# Mutating a Minibinder Against a Pyridoxamine 5'-Phosphate Oxidase N-Terminal Domain-Containing Protein

A glutamate projects from a helix of the target, a bacterial pyridoxamine 5'-phosphate oxidase N-terminal domain-containing protein, into the face of an 80-residue helical binder. All structures and binding effects described here are computed, not measured.

Target sequence: MATLEMILNEAHTAVLATVDEKGRPHLRWMTPALIGGREGAVFAVTSPGFDKTRQLEKHPEVEWLFQTPLLDTVVMARGKINVLDNPSILAEVLESLGPYMHSFWRLQGEARDLVVLETIIEEAVCYWPLKGRKEVVSGW

Starting binder: HSLAERIEALYRRVQAAIARTGKHADMMNRLMARLFELYRELEAAARRDGGEESAEYKDILRRFRNLFSFIDMYAEEMEQ

Backbone model:
């Protein structure tokens, strides 16, 4: 919640873990956003191919790793991901993203059509490595 | 130059990219429409209490700049 907002204001990237059709994990860097009025979800923009869209629909269980650059605050959040083809939601996400991260991620592939990845968060763990603190949060 | 002049230049770039490629017209036109909407919201916020110093104005301006930057980048990618 507030901790995640603080991390994203400081660091604009996070890692998304997904599972493919064979049960294998995949990681990638993303530029996630939080949207006012859509609490409990983490959003990102991507240009997945048809096969990757089907993989997420069949295996929607995902986990995000968010961290400050110096690792003084870390959030690990699990939930279910939806692939949305909605230009209005797309605009909201793009308004929330920082322009630096837009430029960084445009090289991941040819952007033909953009989709929104909406992750509904079910559980999260907040972790402060330098203090040895850990808090489990369910529900946003 | 002014935000209005920058939006007009971006609009022309977007229309040229659509015309050259024949692709993404619906998405890009909807994003441009939202950008114009944010600009109008900026003008309205500038006239309200606090003007350009208000949290409202600063938030709308940030969102405007983020969306503008993305549209500009995407139009460039369309030309490649």
């Amino acid at each position: 919640m507030a901790t995640l907002e603080m991390i994203l204001n400081e660091a604009h990237t996070a890692v998304l873990a997904t599972v493919d059709e064979k049960g294998r994990p995949h990681l990638r860097w993303m530029t996630p956003a939080l949207i006012g009025g859509r609490e409990g979800a983490v959003f990102a923009v991507t240009s997945p191919g048809f096969d990757k869209t089907r993989q997420l629909e069949k295996h929607p269980e995902v986990e995000w790793l968010f961290q400050t650059p110096l690792l003084d605050t870390v959030v690990m959040a699990r939930g279910k991901i939806n692939v949305l083809d909605n230009p209005s939601i797309l605009a909201e996400v793009l308004e929330s993203l920082g322009p630096y991260m837009h430029s960084f991620w445009r090289l991941q592939g040819e952007a033909r059509d953009l989709v929104v990845l909406e992750t509904i968060i079910e559980e999260a763990v907040c972790y402060w490595p330098l203090k040895g603190r850990k808090e489990v949060v369910s529900g946003w | 130059h002014s935000l209005a002049e920058r939006i007009e230049a971006l609009y022309r770039r977007v229309q040229a990219a659509i015309a050259r490629t024949g692709k993404h017209a619906d998405m890009m036109n909807r994003l441009m429409a939202r950008l114009f909407e944010l600009y109008r919201e900026l003008e309205a916020a500038a006239r309200r209490d606090g003007g350009e110093e208000s949290a409202e104005y600063k938030d709308i301006l940030r969102r405007f700049r983020n969306l503008f930057s993305f549209i500009d980048m995407y139009a460039e990618e369309m030309e490649q």

That glutamate is Glu95. Residues numbered 85 and above belong to the target, and lower numbers to the binder. Each variant is built on the baseline, the best design so far, and compared with it.

## 1. L67F and Y74V

In the binder's third helix, Leu67 rests against target Leu94 and Glu95, while Tyr74 contacts Ala111 and Leu114 and hydrogen-bonds to the Arg112 backbone. Computationally, the variant compares unfavorably with the baseline. Phe67 trades Leu94 for Met101, Val74 touches only Trp105, and Leu31, Leu38 and Arg63 lose contacts. A new Glu77–Trp105 hydrogen bond apparently cannot offset this disturbed packing.

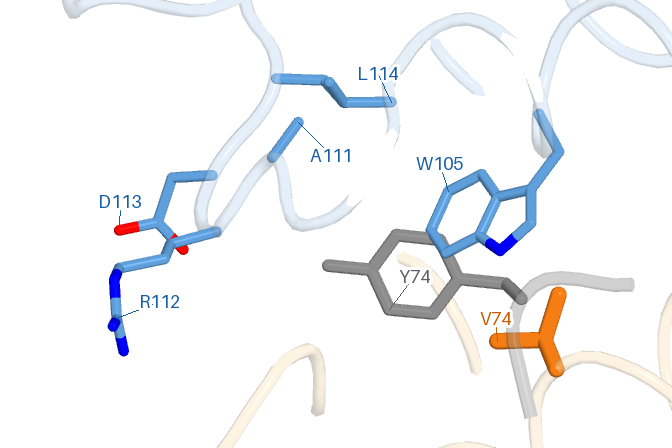
Y74V near target Trp105, Ala111 and Leu114, with the old side chain gray, the new one orange and target residues blue. Dashes in these pictures mark polar contacts in a single prediction; the text goes by what most predictions agree on, which may be fewer bonds.

## 2. N66H and E76S

Asn66, in the third helix, hydrogen-bonds to the backbone of target Glu95 and Leu97; Glu76 grazes Arg106. The predicted verdict is neutral, and the baseline stands. His66 keeps the Glu95 bond and contacts Gly98, which may suffice, while Ser76 forms no lasting contact.

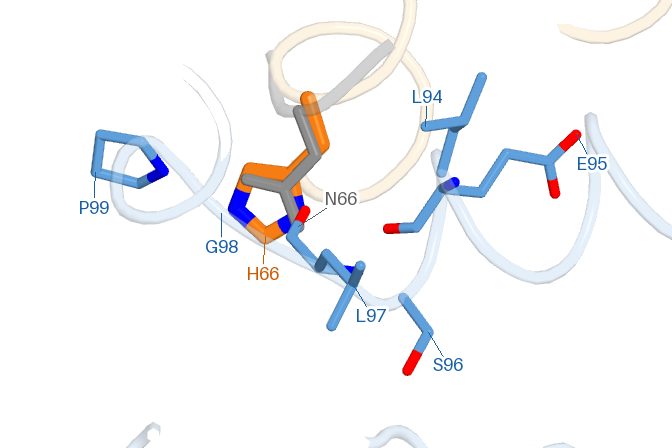
N66H beside target Glu95, Leu97 and Gly98.

## 3. K23I and M27F

Loop residue Lys23 has no stable target contact, whereas Met27, in the second helix, lies against Leu90 and Leu114. With both mutations, predicted affinity falls sharply. Ile23 stays clear of the target and Phe27 touches the same leucines, so the contacts do not explain the loss.

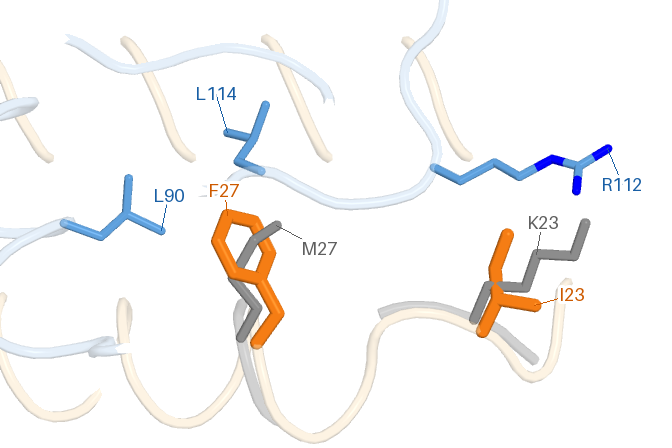
M27F and K23I with target Leu90, Arg112 and Leu114.

## 4. L38N and R63Y

Leu38 and Arg63 meet target Glu95 from the second and third helices, the arginine through a salt bridge. Modelled binding after these mutations is far worse than the baseline's. No reliable binding arrangement emerges. Lost charge pairing or lost nonpolar packing could be responsible.

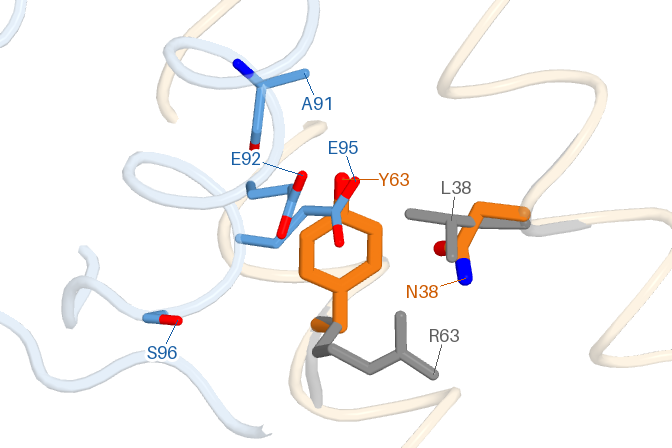
R63Y and L38N near target Glu95, with the variant laid onto the earlier design's pose.

## 5. L38F

Here Leu38, which leans on target Glu95, changes alone. The variant is predicted to be a weaker binder. Phe38 still touches Glu95, but its rigid ring may fit less well than leucine.

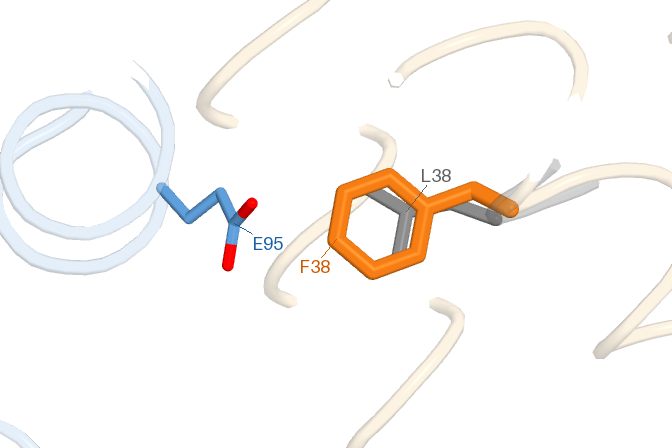
L38F beside target Glu95.

## 6. F70E

Phe70 extends from the third helix onto target Leu94 and Leu114. For predicted binding, F70E is strongly detrimental. Glu70 contacts Leu94, Gly98 and Met101 but loses Leu114. Placing a carboxylate on this hydrophobic patch probably costs hydration with little return.

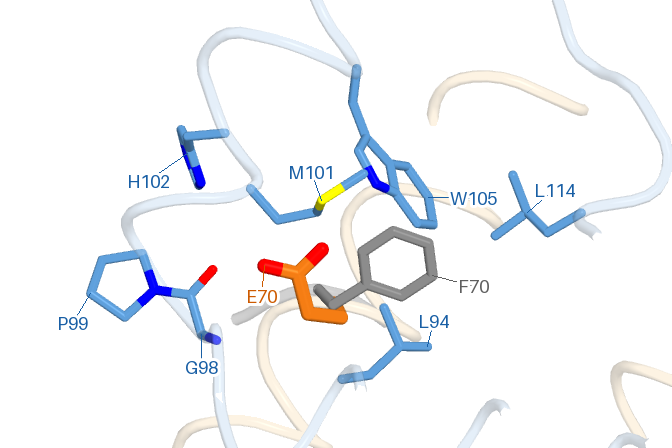
F70E among target Leu94, Met101 and Leu114.

## 7. L31K and E76D

Leu31, in the second helix, covers target Ala91 and Leu94, and Glu76 only brushes Arg106. Computationally, this variant binds much less well than the baseline. The model cannot place it with confidence. Burying lysine's charge is a plausible cause, although the mutations are not separated.

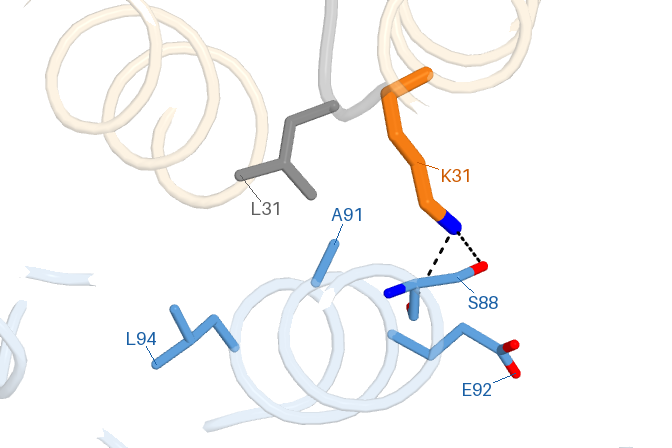
L31K near target Ala91 and Leu94.

## 8. L38Y

Tyrosine replaces Leu38, whose partner is target Glu95. The computed verdict is strongly unfavorable. No dependable complex is found. Together with L38F, this suggests that the position accommodates aromatic bulk poorly.

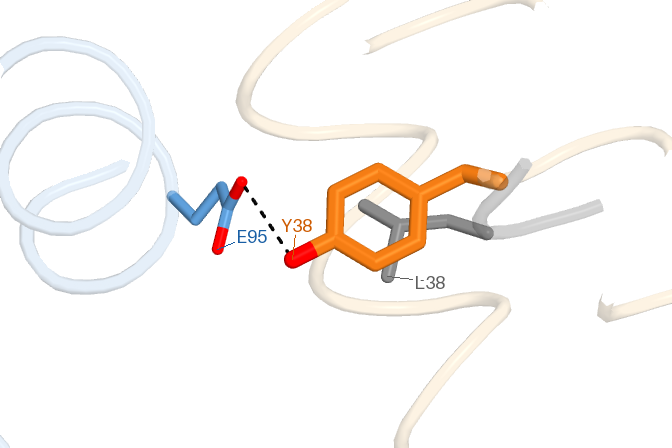
L38Y beside target Glu95.

## 9. E77K

Glu77, near the end of the third helix, makes only glancing contact with target Arg106. With E77K, predicted affinity rises, and the variant becomes the baseline. Lys77 hydrogen-bonds to the backbone of Trp105, Gln108 and Gly109 and rests against Gln108 and Ala111. Backbone carbonyls suit an ammonium group and disfavor a carboxylate, so both adding lysine and removing glutamate may help. In this baseline, Glu76 also forms a salt bridge with Arg106.

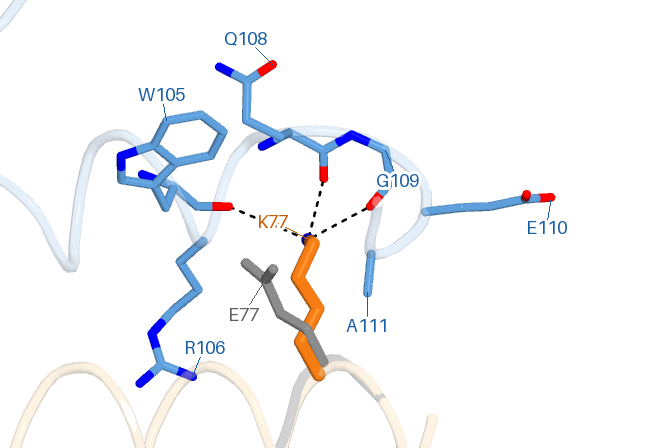
E77K beside target Trp105, Gln108, Gly109 and Ala111.

## 10. N66Q and E76Q

Asn66 bonds to the target backbone at Glu95 and Leu97, and Glu76 pairs with Arg106. Modelled binding after both become glutamine is far poorer. Gln66 touches Glu95 and Gly98 without those bonds, and Gln76 disengages. Phe70 gains Phe104 and Tyr74 gains Trp105, while Lys77 loses Ala111. The missing polar interactions probably outweigh the added packing.

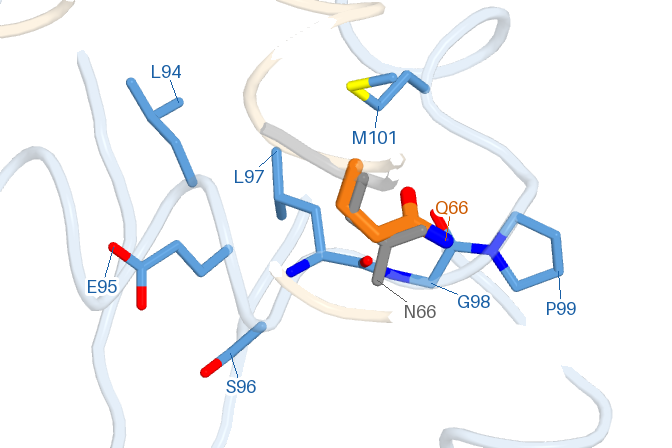
N66Q near target Glu95, Leu97 and Gly98.

## 11. R34W and Y74I

Arg34, in the second helix, lies across target Ala91 and forms a salt bridge with Glu95; Tyr74 contacts Ala111, Leu114 and the Arg112 backbone. The variant is expected to be a much weaker binder. Its placement is uncertain. Tryptophan cannot replace the charge and isoleucine lacks the ring's reach, so either may contribute.

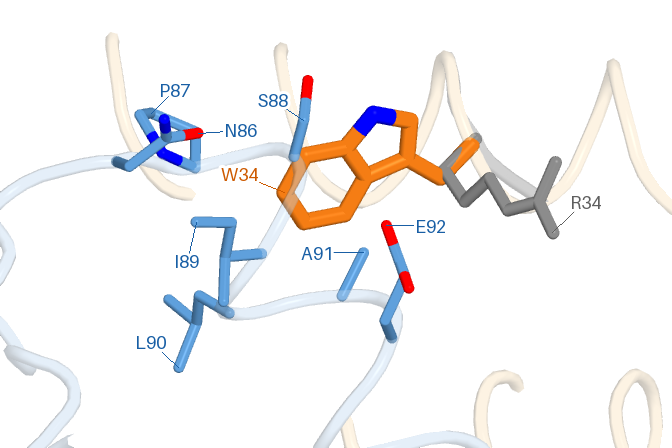
R34W near target Pro87 and Ala91, with the variant laid onto the earlier design's pose.

## 12. D26R and Y74F

Asp26, in the second helix, scarcely reaches target Pro87, while Tyr74 meets Ala111 and Leu114 and bonds to the Arg112 backbone. For predicted binding, the pair is beneficial, and both mutations join E77K in the baseline. Arg26 forms a salt bridge with Asp85 and contacts Pro87, and Arg30 gains a hydrogen bond to Ser88. Phe74 lies against Ala111 and Arg112 without tyrosine's hydrogen bond. Better charge matching is plausible, but neither mutation can be credited alone.

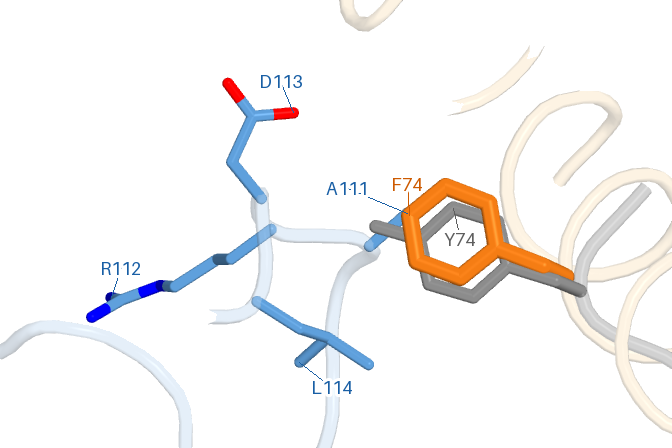
Y74F beside target Ala111, Arg112 and Leu114.

## 13. N66L

Asn66, still bonded to the backbone of target Glu95 and Leu97, now changes alone. Computationally, the variant falls far short of the baseline. Leu66 touches only Pro99, although Lys77 gains a bond to the Gln108 backbone. Histidine kept the Glu95 bond and was tolerated, whereas glutamine and leucine lose it, suggesting that this bond matters.

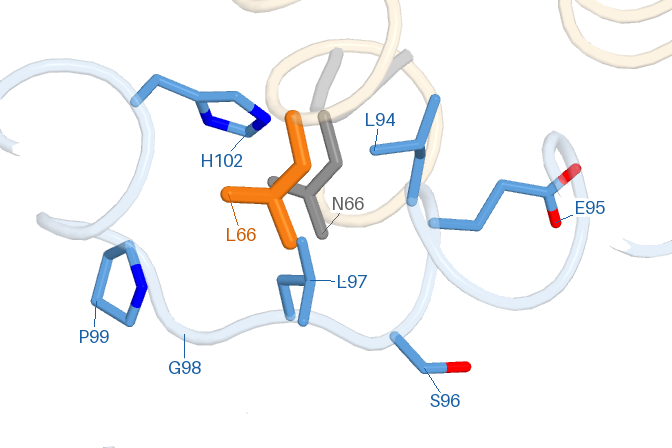
N66L near target Glu95, Leu97 and Pro99.

## 14. R34N and E76G

Arg34 and Glu76 form salt bridges with target Glu95 and Arg106, respectively. The predicted verdict on replacing them is heavily unfavorable. No convincing complex results. Both charges disappear, and glycine may also loosen the third helix.

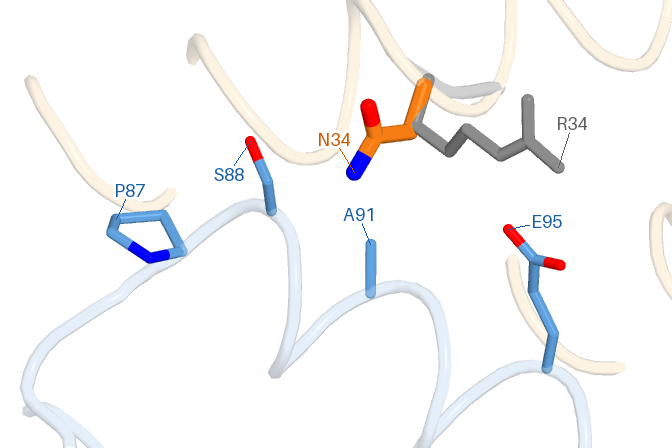
R34N near target Ala91 and Glu95, with the variant laid onto the earlier design's pose.

## 15. R34Y and F74D

Arg34 pairs with target Glu95, and Phe74 covers Ala111 and Arg112. With these mutations, predicted affinity drops steeply. The model again settles on no trustworthy arrangement, perhaps because a salt bridge and aromatic packing are removed together.

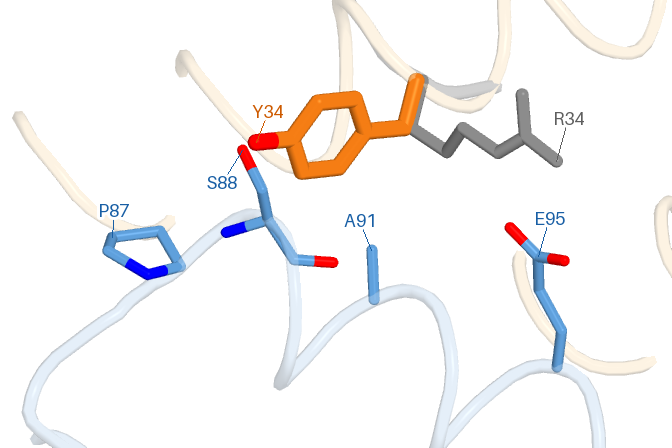
R34Y near target Ala91 and Glu95, with the variant laid onto the earlier design's pose.

## 16. R30V and K77Q

Arg30, in the second helix, touches target Pro87 and hydrogen-bonds to Ser88. Lys77 contacts Ala111 and bonds to the backbone of Arg106 and Gly109. Modelled binding is on par with the baseline, which is retained. Val30 keeps Pro87, while Gln77 makes no persistent contact. Unless valine compensates, the earlier gain from E77K may owe more to removing glutamate than to lysine's bonds.

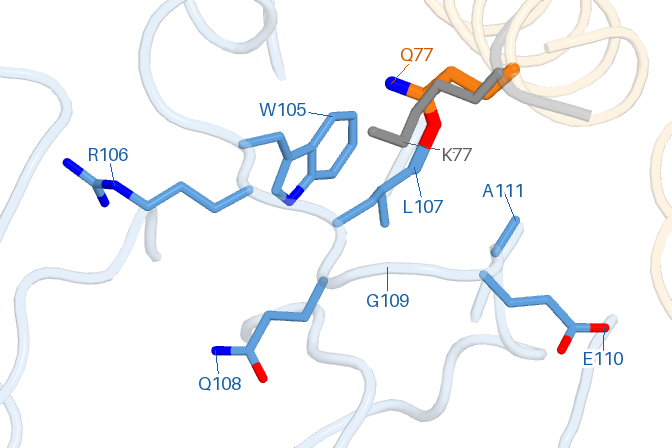
K77Q near target Arg106, Gly109 and Ala111.

## What the Target Favors

The best design carries D26R, Y74F and E77K. It is predicted to bind far better than the starting binder, with a confidently modelled interface.

Final binder: HSLAERIEALYRRVQAAIARTGKHARMMNRLMARLFELYRELEAAARRDGGEESAEYKDILRRFRNLFSFIDMFAEKMEQ

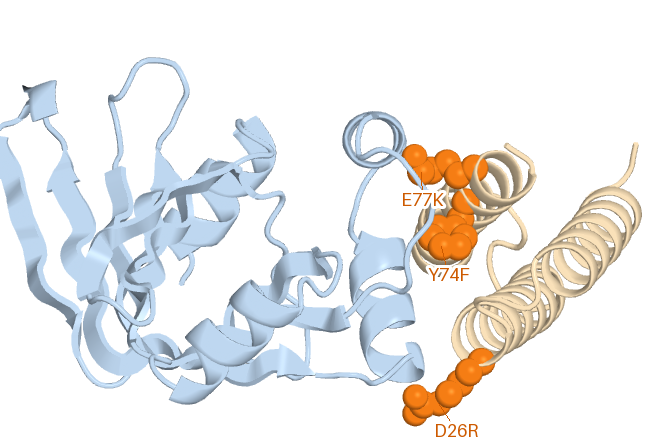
The final complex, with the target pale blue, the binder pale orange and side chains that differ from the start as orange spheres.

The predictions favor surrounding target Glu95 with arginines at binder positions 34 and 63, leucine at 38, and a backbone hydrogen-bond partner at 66, either asparagine or possibly histidine. They favor nonpolar Met27, Leu31, Leu67 and Phe70 over the patch formed by target Leu90, Ala91, Leu94 and Leu114, and an aromatic ring at 74 beside Ala111. At the edges, they favor Arg26 facing Asp85, Glu76 facing Arg106, and lysine or perhaps glutamine at 77.

The clearest things to avoid are aromatics at 38, leucine at 66, and glutamate at 70 or 77. The predictions also discourage lysine at 31, non-aromatic residues at 74 and replacing either arginine around Glu95, although that evidence comes only from paired mutations.